# Designing a minibinder for glutathione S-transferase GstB

The target is glutathione S-transferase GstB from Alphaproteobacteria.

Target sequence: MLKIWGRDTSSNVQKVLWICHELNINFERVDVGGPFGGLDNIEFVKLNPHSKIPVINDNGYVLYESHAILRYLNSKYGKNRFSSDDVKEQSIIDKYMDWVHTELSAYMIPVLIGLIRTPEEKRNFEVINENNLKSENLWEILNFHLNDNKWISRNNFSLADICCGVWAWRRYNLDTRKKDLKNIDRWFKELKQRDSFIKIVMKPLS

Starting minibinder: SEEEEADARLLAPYLREKYARFKAMVKRIGLLDEATQEFLESFEELLEEYADNPAKMVEAYRKLKAESAEDFDWDYILGDPG

In silico complex, binder last:
């Protein structure tokens, strides 16, 4: 039995739930983090001393780091369906998996916290708007990369689309000024055709 | 207790990392109110005062976190804010 710790409204938890749905993996999920607390409960700290979600236990094998979990599940249960045997195509998948962690989310997170988890009277709109502009510049980089390709790795849906896709949902559901990015719009429309994206990711933001 | 001492030895090494994450996120979101500043100062003080005493450091940390819970939900910041 696969066990997953983390609130199902977390972007990184949603990545793991999304691939599980795509691969028809059965799992038990436990609420931790956000309104559920429990991050510095000793039993959780023993699983992940950084107090971050998601964490999985796959028949006694404990693993944290959402992108590592994605690769683990894709390999073990997915026959590497969302990866590529082509070195260049796989390097693009890896690049955008890293890029979303190190670049995009760094500017999206302050916008998300500032708009939906900060009381209105405490919101710093100068900081929110500055981070939104930076995040939109990063979305423009992805827009250019997409060009006329259906998916980030070109013609195949991959782990890169999962990792970036959770943030695409947030982009369209935050009350922010958006650049006109036609390739992002087209890619997002393709994501919305996937049952797993609908069921796992398309939730009210919290 | 012996269990509390074991728990403290597991949690204390990571409290400095948790402080750094709190502080960085507070700055990134521009949350500069007095309650937040007092929380950061108290957190830094407990790290310094109890540097060589994991049990007291963890006890102080848990009290500080509990006292600030109504002002801001720090579990969002630590776990996955996205």
């Amino acid at each position: 039995m696969l066990k997953i710790w983390g609130r199902d409204t977390s972007s990184n938890v949603q990545k793991v739930l999304w691939i599980c749905h795509e691969l028809n993996i059965n799992f038990e999920r436990v609420d931790v983090g956000g309104p559920f607390g429990g991050l510095d409960n000793i039993e959780f700290v023993k699983l992940n001393p950084h107090s971050k979600i998601p964490v999985i236990n796959d028949n006694g094998y404990v693993l944290y780091e959402s992108h590592a979990i994605l690769r683990y599940l894709n390999s073990k249960y997915g026959k590497n369906r969302f990866s590529s045997d082509d070195v260049k195509e796989q390097s693009i998948i890896d690049k955008y998996m890293d890029w979303v962690h190190t670049e995009l989310s760094a500017y999206m997170i302050p916008v998300l916290i500032g708009l939906i988890r900060t009381p209105e009277e405490k919101r710093n709109f100068e900081v929110i708007n500055e981070n939104n502009l930076k995040s939109e510049n990063l979305w423009e980089i992805l827009n250019f990369h997409l060009n006329d390709n259906k998916w980030i790795s070109r013609n195949n849906f991959s782990l890169a689309d999962i990792c970036c896709g959770v943030w695409a949902w947030r982009r369209y559901n935050l009350d922010t000024r958006k650049k006109d990015l036609k390739n992002i719009d087209r890619w997002f429309k393709e994501l919305k055709q996937r049952d797993s994206f609908i069921k796992i990711v398309m939730k009210p933001l919290s | 207790s012996e269990e509390e001492e074991a728990d403290a030895r597991l949690l204390a090494p990571y409290l400095r990392e948790k402080y750094a994450r709190f502080k960085a996120m507070v700055k990134r979101i521009g949350l500069l109110d007095e309650a937040t500043q007092e929380f950061l100062e108290s957190f830094e003080e407990l790290l310094e005062e109890y540097a060589d005493n994991p049990a007291k450091m963890v006890e102080a940390y848990r009290k500080l976190k509990a006292e600030s819970a109504e002002d801001f939900d720090w579990d969002y910041i630590l776990g996955d804010p996205g």

All structures and binding outcomes here are computed predictions, not assay measurements.

## Ile29His

Q: Binder Ile29 rests against target Pro110 and Ile113. How does histidine compare with the starting design, our baseline?

A: It is predicted to bind worse. His29 hydrogen-bonds to the target's Ala106 backbone, but both it and binder Met25 lose touch with Ile113. This greasy patch probably prefers a nonpolar partner.

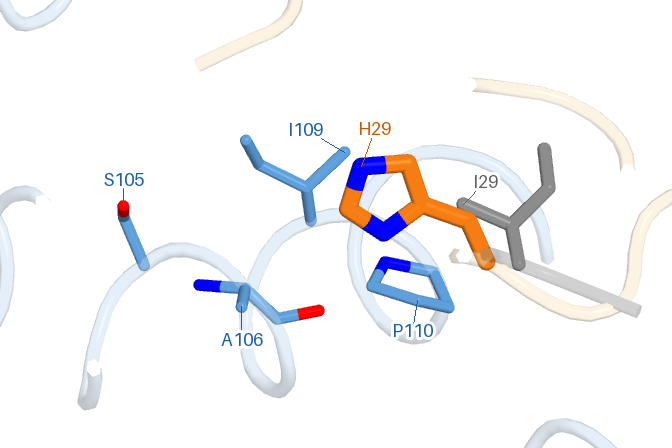
Ile29His near target Ala106, Ile109 and Pro110, with the old binder laid onto the new pose, the old side chain gray, the new orange and target residues blue. Each close-up shows one of several predicted models, with close polar atoms joined by dashes; only those that persist from model to model count as bonds in the text.

## Tyr14Leu

Q: Binder Tyr14 lies against target Pro49. What if it becomes leucine?

A: Predicted binding is essentially unchanged. Leu14 keeps that contact, so the ring seems dispensable in this pose.

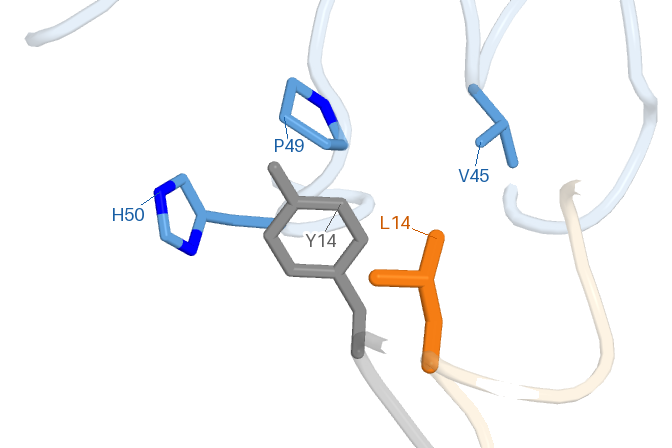
Tyr14Leu beside target Val45, Pro49 and His50.

## Asp7Thr + Arg21Lys + Arg28Tyr

Q: Binder Asp7 touches target Ile42, while Arg21 and Arg28 hydrogen-bond to the backbone of target His50 and Ala106, respectively. What do these substitutions bring?

A: The calculation disfavors them. Thr7 and Tyr28 preserve those interactions, but Lys21 loses its bond while staying near the target's positive Lys52. Uncompensated repulsion may contribute.

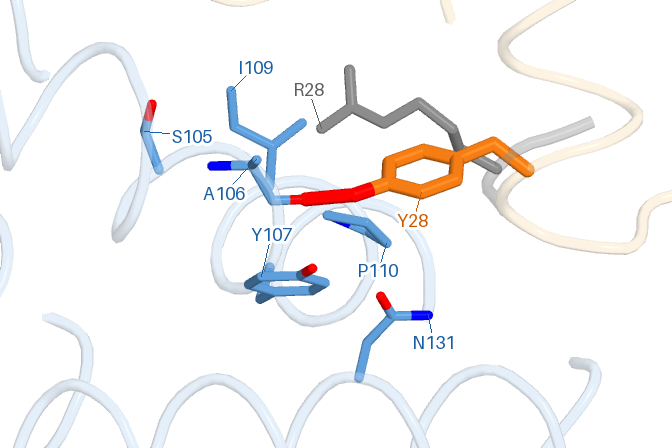
Arg28Tyr near target Ala106, Pro110 and Asn131.

## Ile29Phe + Asp33Pro + Asp80Asn

Q: Binder Ile29 meets target Pro110 and Ile113, Asp33 pairs with target Lys122, and Asp80 hydrogen-bonds to target Ser10, Ser11 and Asn12. How does this candidate fare?

A: The predicted effect is negative. Phe29 retains its partners, but Pro33 loses the salt bridge and Asn80 leaves the serines and Asn12. Either polar loss could matter.

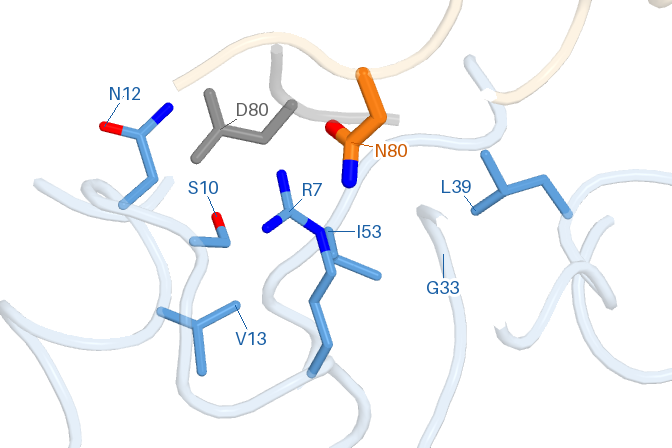
Asp80Asn near target Arg7, Ser10, Asn12 and Ile53.

## Leu11Arg + Gly30His + Gly82Leu

Q: Binder Leu11 touches target Val45, Gly30 grazes target Asn124, and Gly82's backbone bonds to target Ser11 and Arg170. What happens with larger residues?

A: The candidate is predicted to bind worse, and its pose shifts. Arg11 and His30 gain hydrogen bonds to target Asp40's backbone and Asn124, respectively, while Leu82 loses Arg170. The added bulk may unseat the binder.

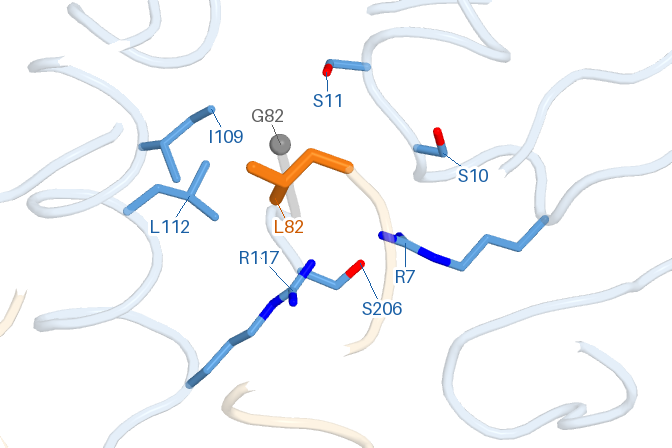
Gly82Leu near target Ser10, Ser11 and Ile109.

## Gln37Arg

Q: Binder Gln37, in the second helix, has no lasting target contact. Does arginine make a difference?

A: It is predicted to bind better and becomes the baseline. Arg37 also stays clear of the target. Small gains and losses appear elsewhere, but the contacts do not explain the result.

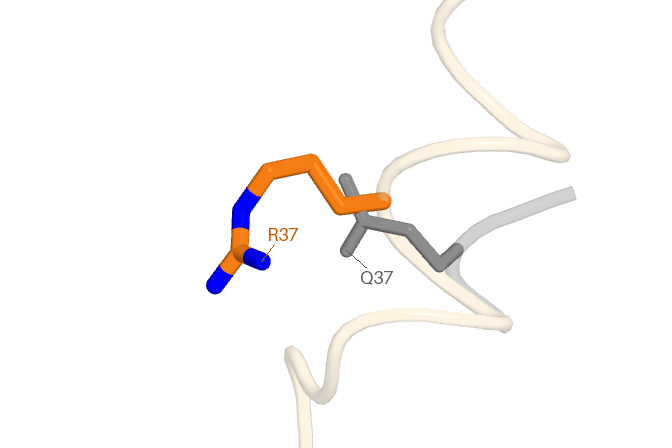
Gln37Arg, with no target residue close enough to draw.

## Arg28Ala + Ile77Val + Gly82Asp

Q: Binder Arg28 bonds to the target's Ala106 backbone, Ile77 brushes target Ile113, and terminal Gly82 bonds to target Ser11 and Arg170. What follows from replacing them?

A: The calculation favors the set, which is carried forward. In a shifted pose, Ala28 meets target Pro110 and Asn131, Val77 meets target Arg117, and Asp82 forms salt bridges with target Arg7 and Arg170. Binder Asp7 now pairs with target Lys46, and binder Tyr14 bonds to target Leu39 and Asp40. Better charge matching may help, though no substitution can be credited alone.

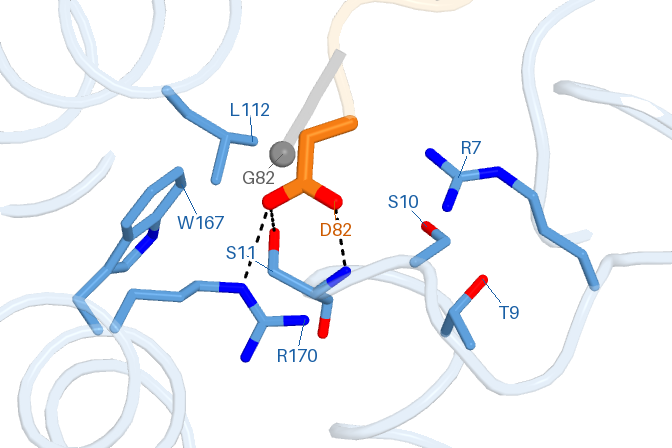
Gly82Asp among target Arg7, Ser10, Ser11 and Arg170.

## Leu11Met + Ala28Val + Phe72Leu

Q: Binder Leu11 touches target Ile42 and Val45, Ala28 target Pro110, and Phe72 target Pro119 and Lys122. How do other nonpolar residues compare?

A: The prediction barely moves, so the baseline stays. Each keeps its partners, suggesting some latitude in shape.

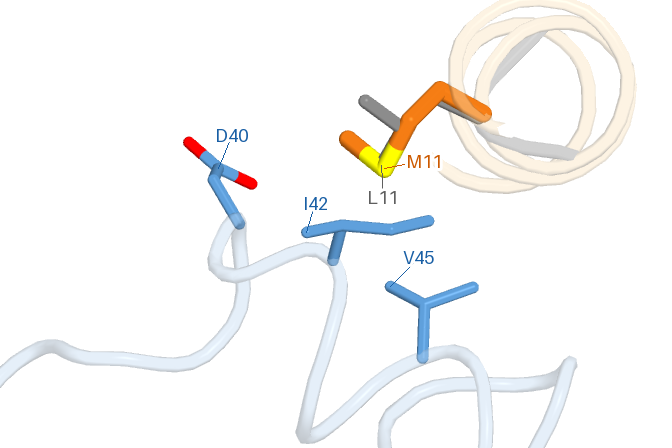
Leu11Met beside target Asp40, Ile42 and Val45.

## Asp7Met

Q: Binder Asp7 leans on target Ile42 and pairs with Lys46. What does methionine do here?

A: It is predicted to bind worse. Met7 still touches Ile42 but cannot form the salt bridge, the likely cost.

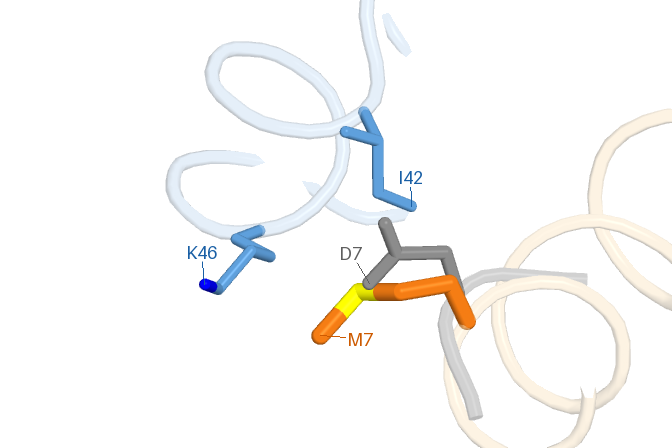
Asp7Met beside target Ile42 and Lys46.

## Leu10Glu

Q: Binder Leu10 lies against the same target Ile42 and Lys46. What about an acid here?

A: The predicted effect is neutral, and leucine stays. Glu10 touches both without forming a salt bridge, so proximity to lysine apparently is not enough.

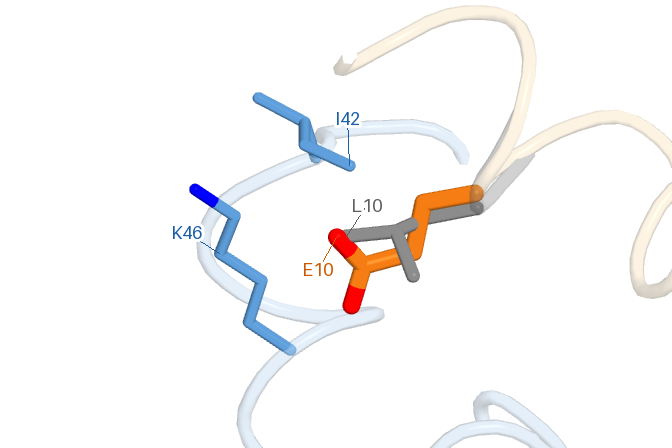
Leu10Glu beside target Ile42 and Lys46.

## Asp7Gly + Leu11Tyr + Asp82Leu

Q: Binder Asp7 pairs with target Lys46, Leu11 covers target Ile42 and Val45, and Asp82 bridges target Arg7 and Arg170. What is the combined effect?

A: The candidate is predicted to bind far worse. Those salt bridges vanish, and Tyr11 trades its nonpolar partners for target Asp40. Leu82's packing on target Ile109 and Ile113 seems unable to offset weakening at both ends of the chain.

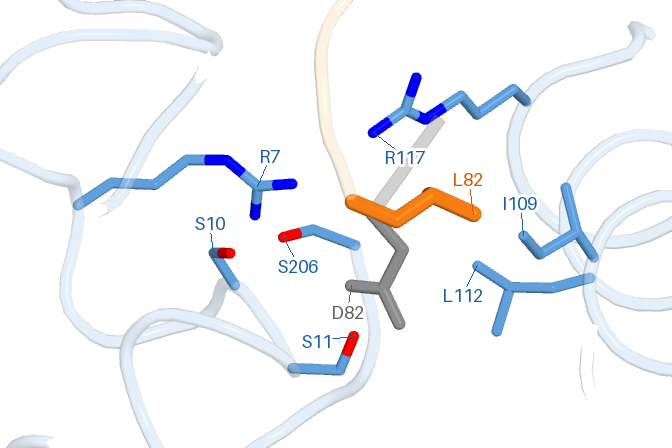
Asp82Leu near target Arg7, Ile109, Leu112 and Arg117.

## Leu32Arg + Lys65Arg + Asp80Glu

Q: Binder Leu32 grazes target Asn124, Lys65 pairs with target Asp40, and Asp80 with target Arg7. How do these replacements fare?

A: The calculation has no clear preference, leaving the baseline in place. Arg32 stays peripheral, Arg65 disengages, and Glu80 leaves Arg7 for target Lys52 while keeping a backbone bond to target Arg117. The lost salt bridges appear nonessential.

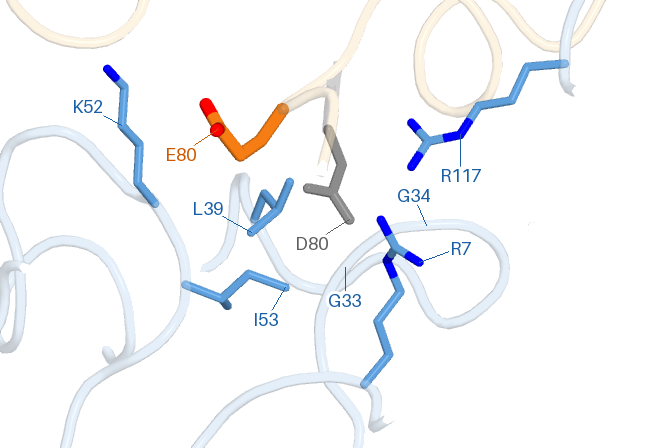
Asp80Glu near target Arg7, Lys52 and Arg117.

## Gly30Ala + Lys65Phe + Tyr76Phe

Q: Binder Gly30's backbone bonds to target Asn124, Lys65 pairs with target Asp40, and Tyr76 nestles against target Gly34, Pro35 and Arg117. What if all become more hydrophobic?

A: The predicted effect is strongly negative. No reliable binding pose emerges, so contacts cannot identify the cause. The loop may need glycine's flexibility, but that is conjecture.

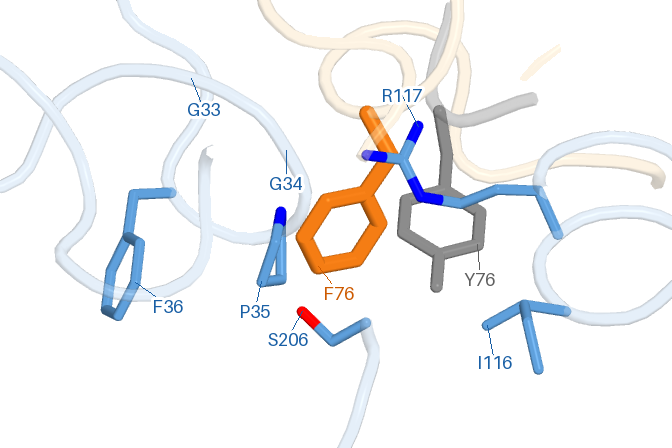
Tyr76Phe, laid onto the baseline's pose, near target Gly34, Pro35 and Arg117.

## Glu3Gln + Phe22Met + Asp82Gly

Q: Binder Glu3 and Phe22 make no persistent target contact, whereas Asp82 engages target Arg7, Arg170, Ser10 and Ser11. What does this set do?

A: Predicted binding is about the same, and the baseline is kept. Gln3 grazes target Lys46 and Met22 remains uninvolved. Gly82 loses the salt bridges but holds both serines through its backbone, suggesting that fit here matters more than side-chain charge.

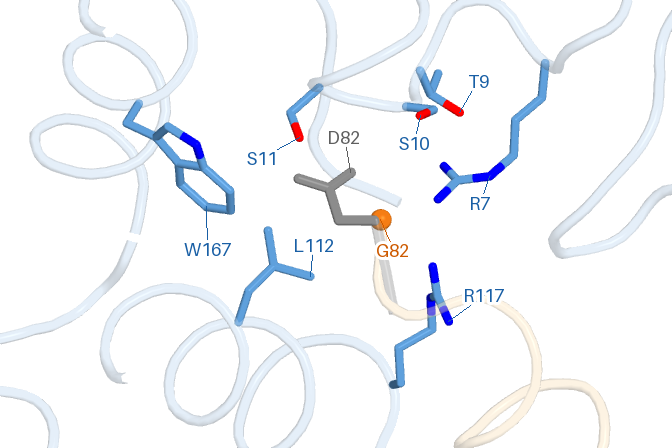
Asp82Gly near target Arg7, Ser10 and Ser11.

## Tyr14Leu + Leu31Trp + Asp82His

Q: Binder Tyr14 now bonds to target Leu39 and Asp40, Leu31 touches target Lys122, and Asp82 sits by the target's serines and arginines. How does this combination compare?

A: It is disfavored by the calculation. Trp31 adds contact with target Thr118, but Leu14 loses the hydrogen bonds and His82 gives up Ser10 and the salt bridges. Leucine at 14, harmless earlier, may cost more in this pose, or histidine may fit poorly.

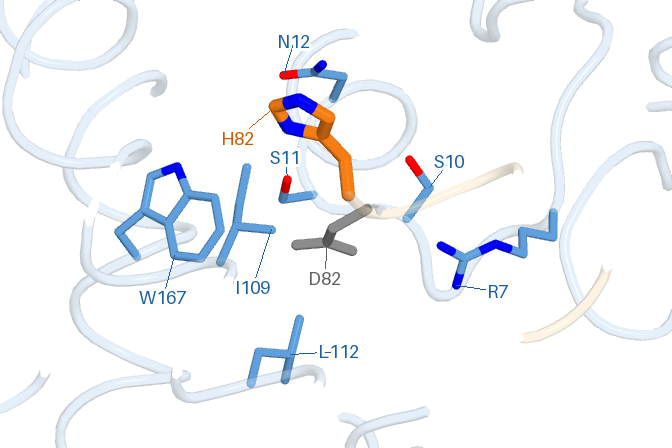
Asp82His near target Ser11, Asn12 and Ile109.

## Tyr61Phe

Q: Binder Tyr61 only skims target Asp40. Does its hydroxyl matter?

A: The calculation shows no real change, so tyrosine remains. Phe61 rests on Asp40, and the hydroxyl probably contributed little.

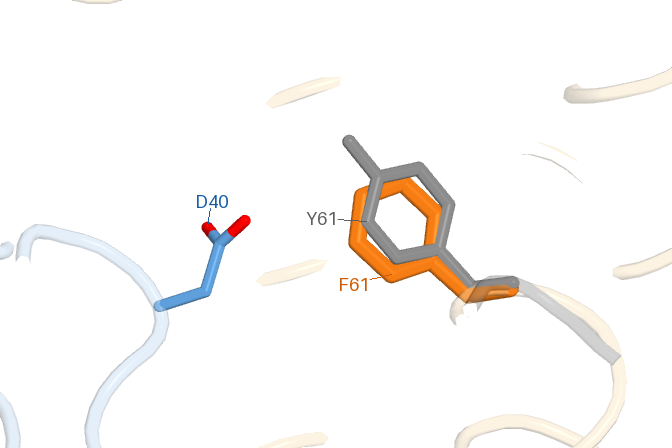
Tyr61Phe beside target Asp40.

## The final design

The best design carries Gln37Arg and Arg28Ala + Ile77Val + Gly82Asp. It is predicted to bind far better than the start, with a confidently modelled interface.

Final sequence: SEEEEADARLLAPYLREKYARFKAMVKAIGLLDEATREFLESFEELLEEYADNPAKMVEAYRKLKAESAEDFDWDYVLGDPD

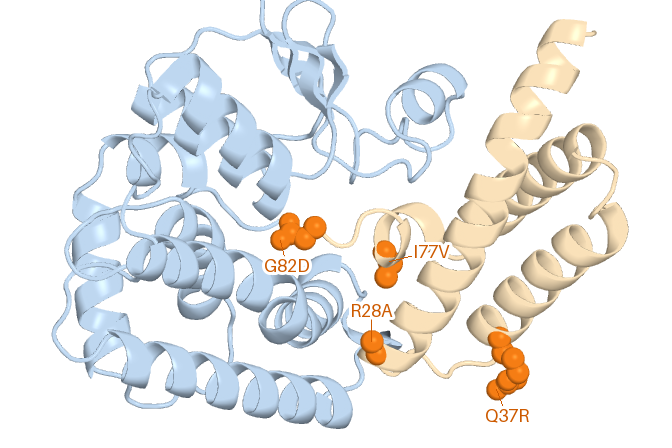
The final complex, with the target pale blue, the binder pale orange and side chains that differ from the start as orange spheres.

## What the target wants

Along the binder's first helix, the predictions favor an acid at 7 facing target Lys46 and a hydrophobe at 29 against target Pro110 and Ile113. Leucine or methionine suits 11, beside target Ile42 and Val45, and a small nonpolar residue suits 28. Binder Tyr14 and Arg21 supply hydrogen bonds near target Asp40 and His50. Arginine is favored at 37 for reasons that remain unclear.

Near the binder's C-terminus, Tyr76, Val77 and Asp80 gather around target Arg117. Position 82 accepts aspartate or glycine against target Ser10 and Ser11.

The predictions argue against histidine at 29 and removing the acid at 7 once it pairs with Lys46. They also disfavor leucine or histidine at 82, arginine or tyrosine at 11, and Gly30Ala + Lys65Phe + Tyr76Phe, although those warnings rest only on combined substitutions.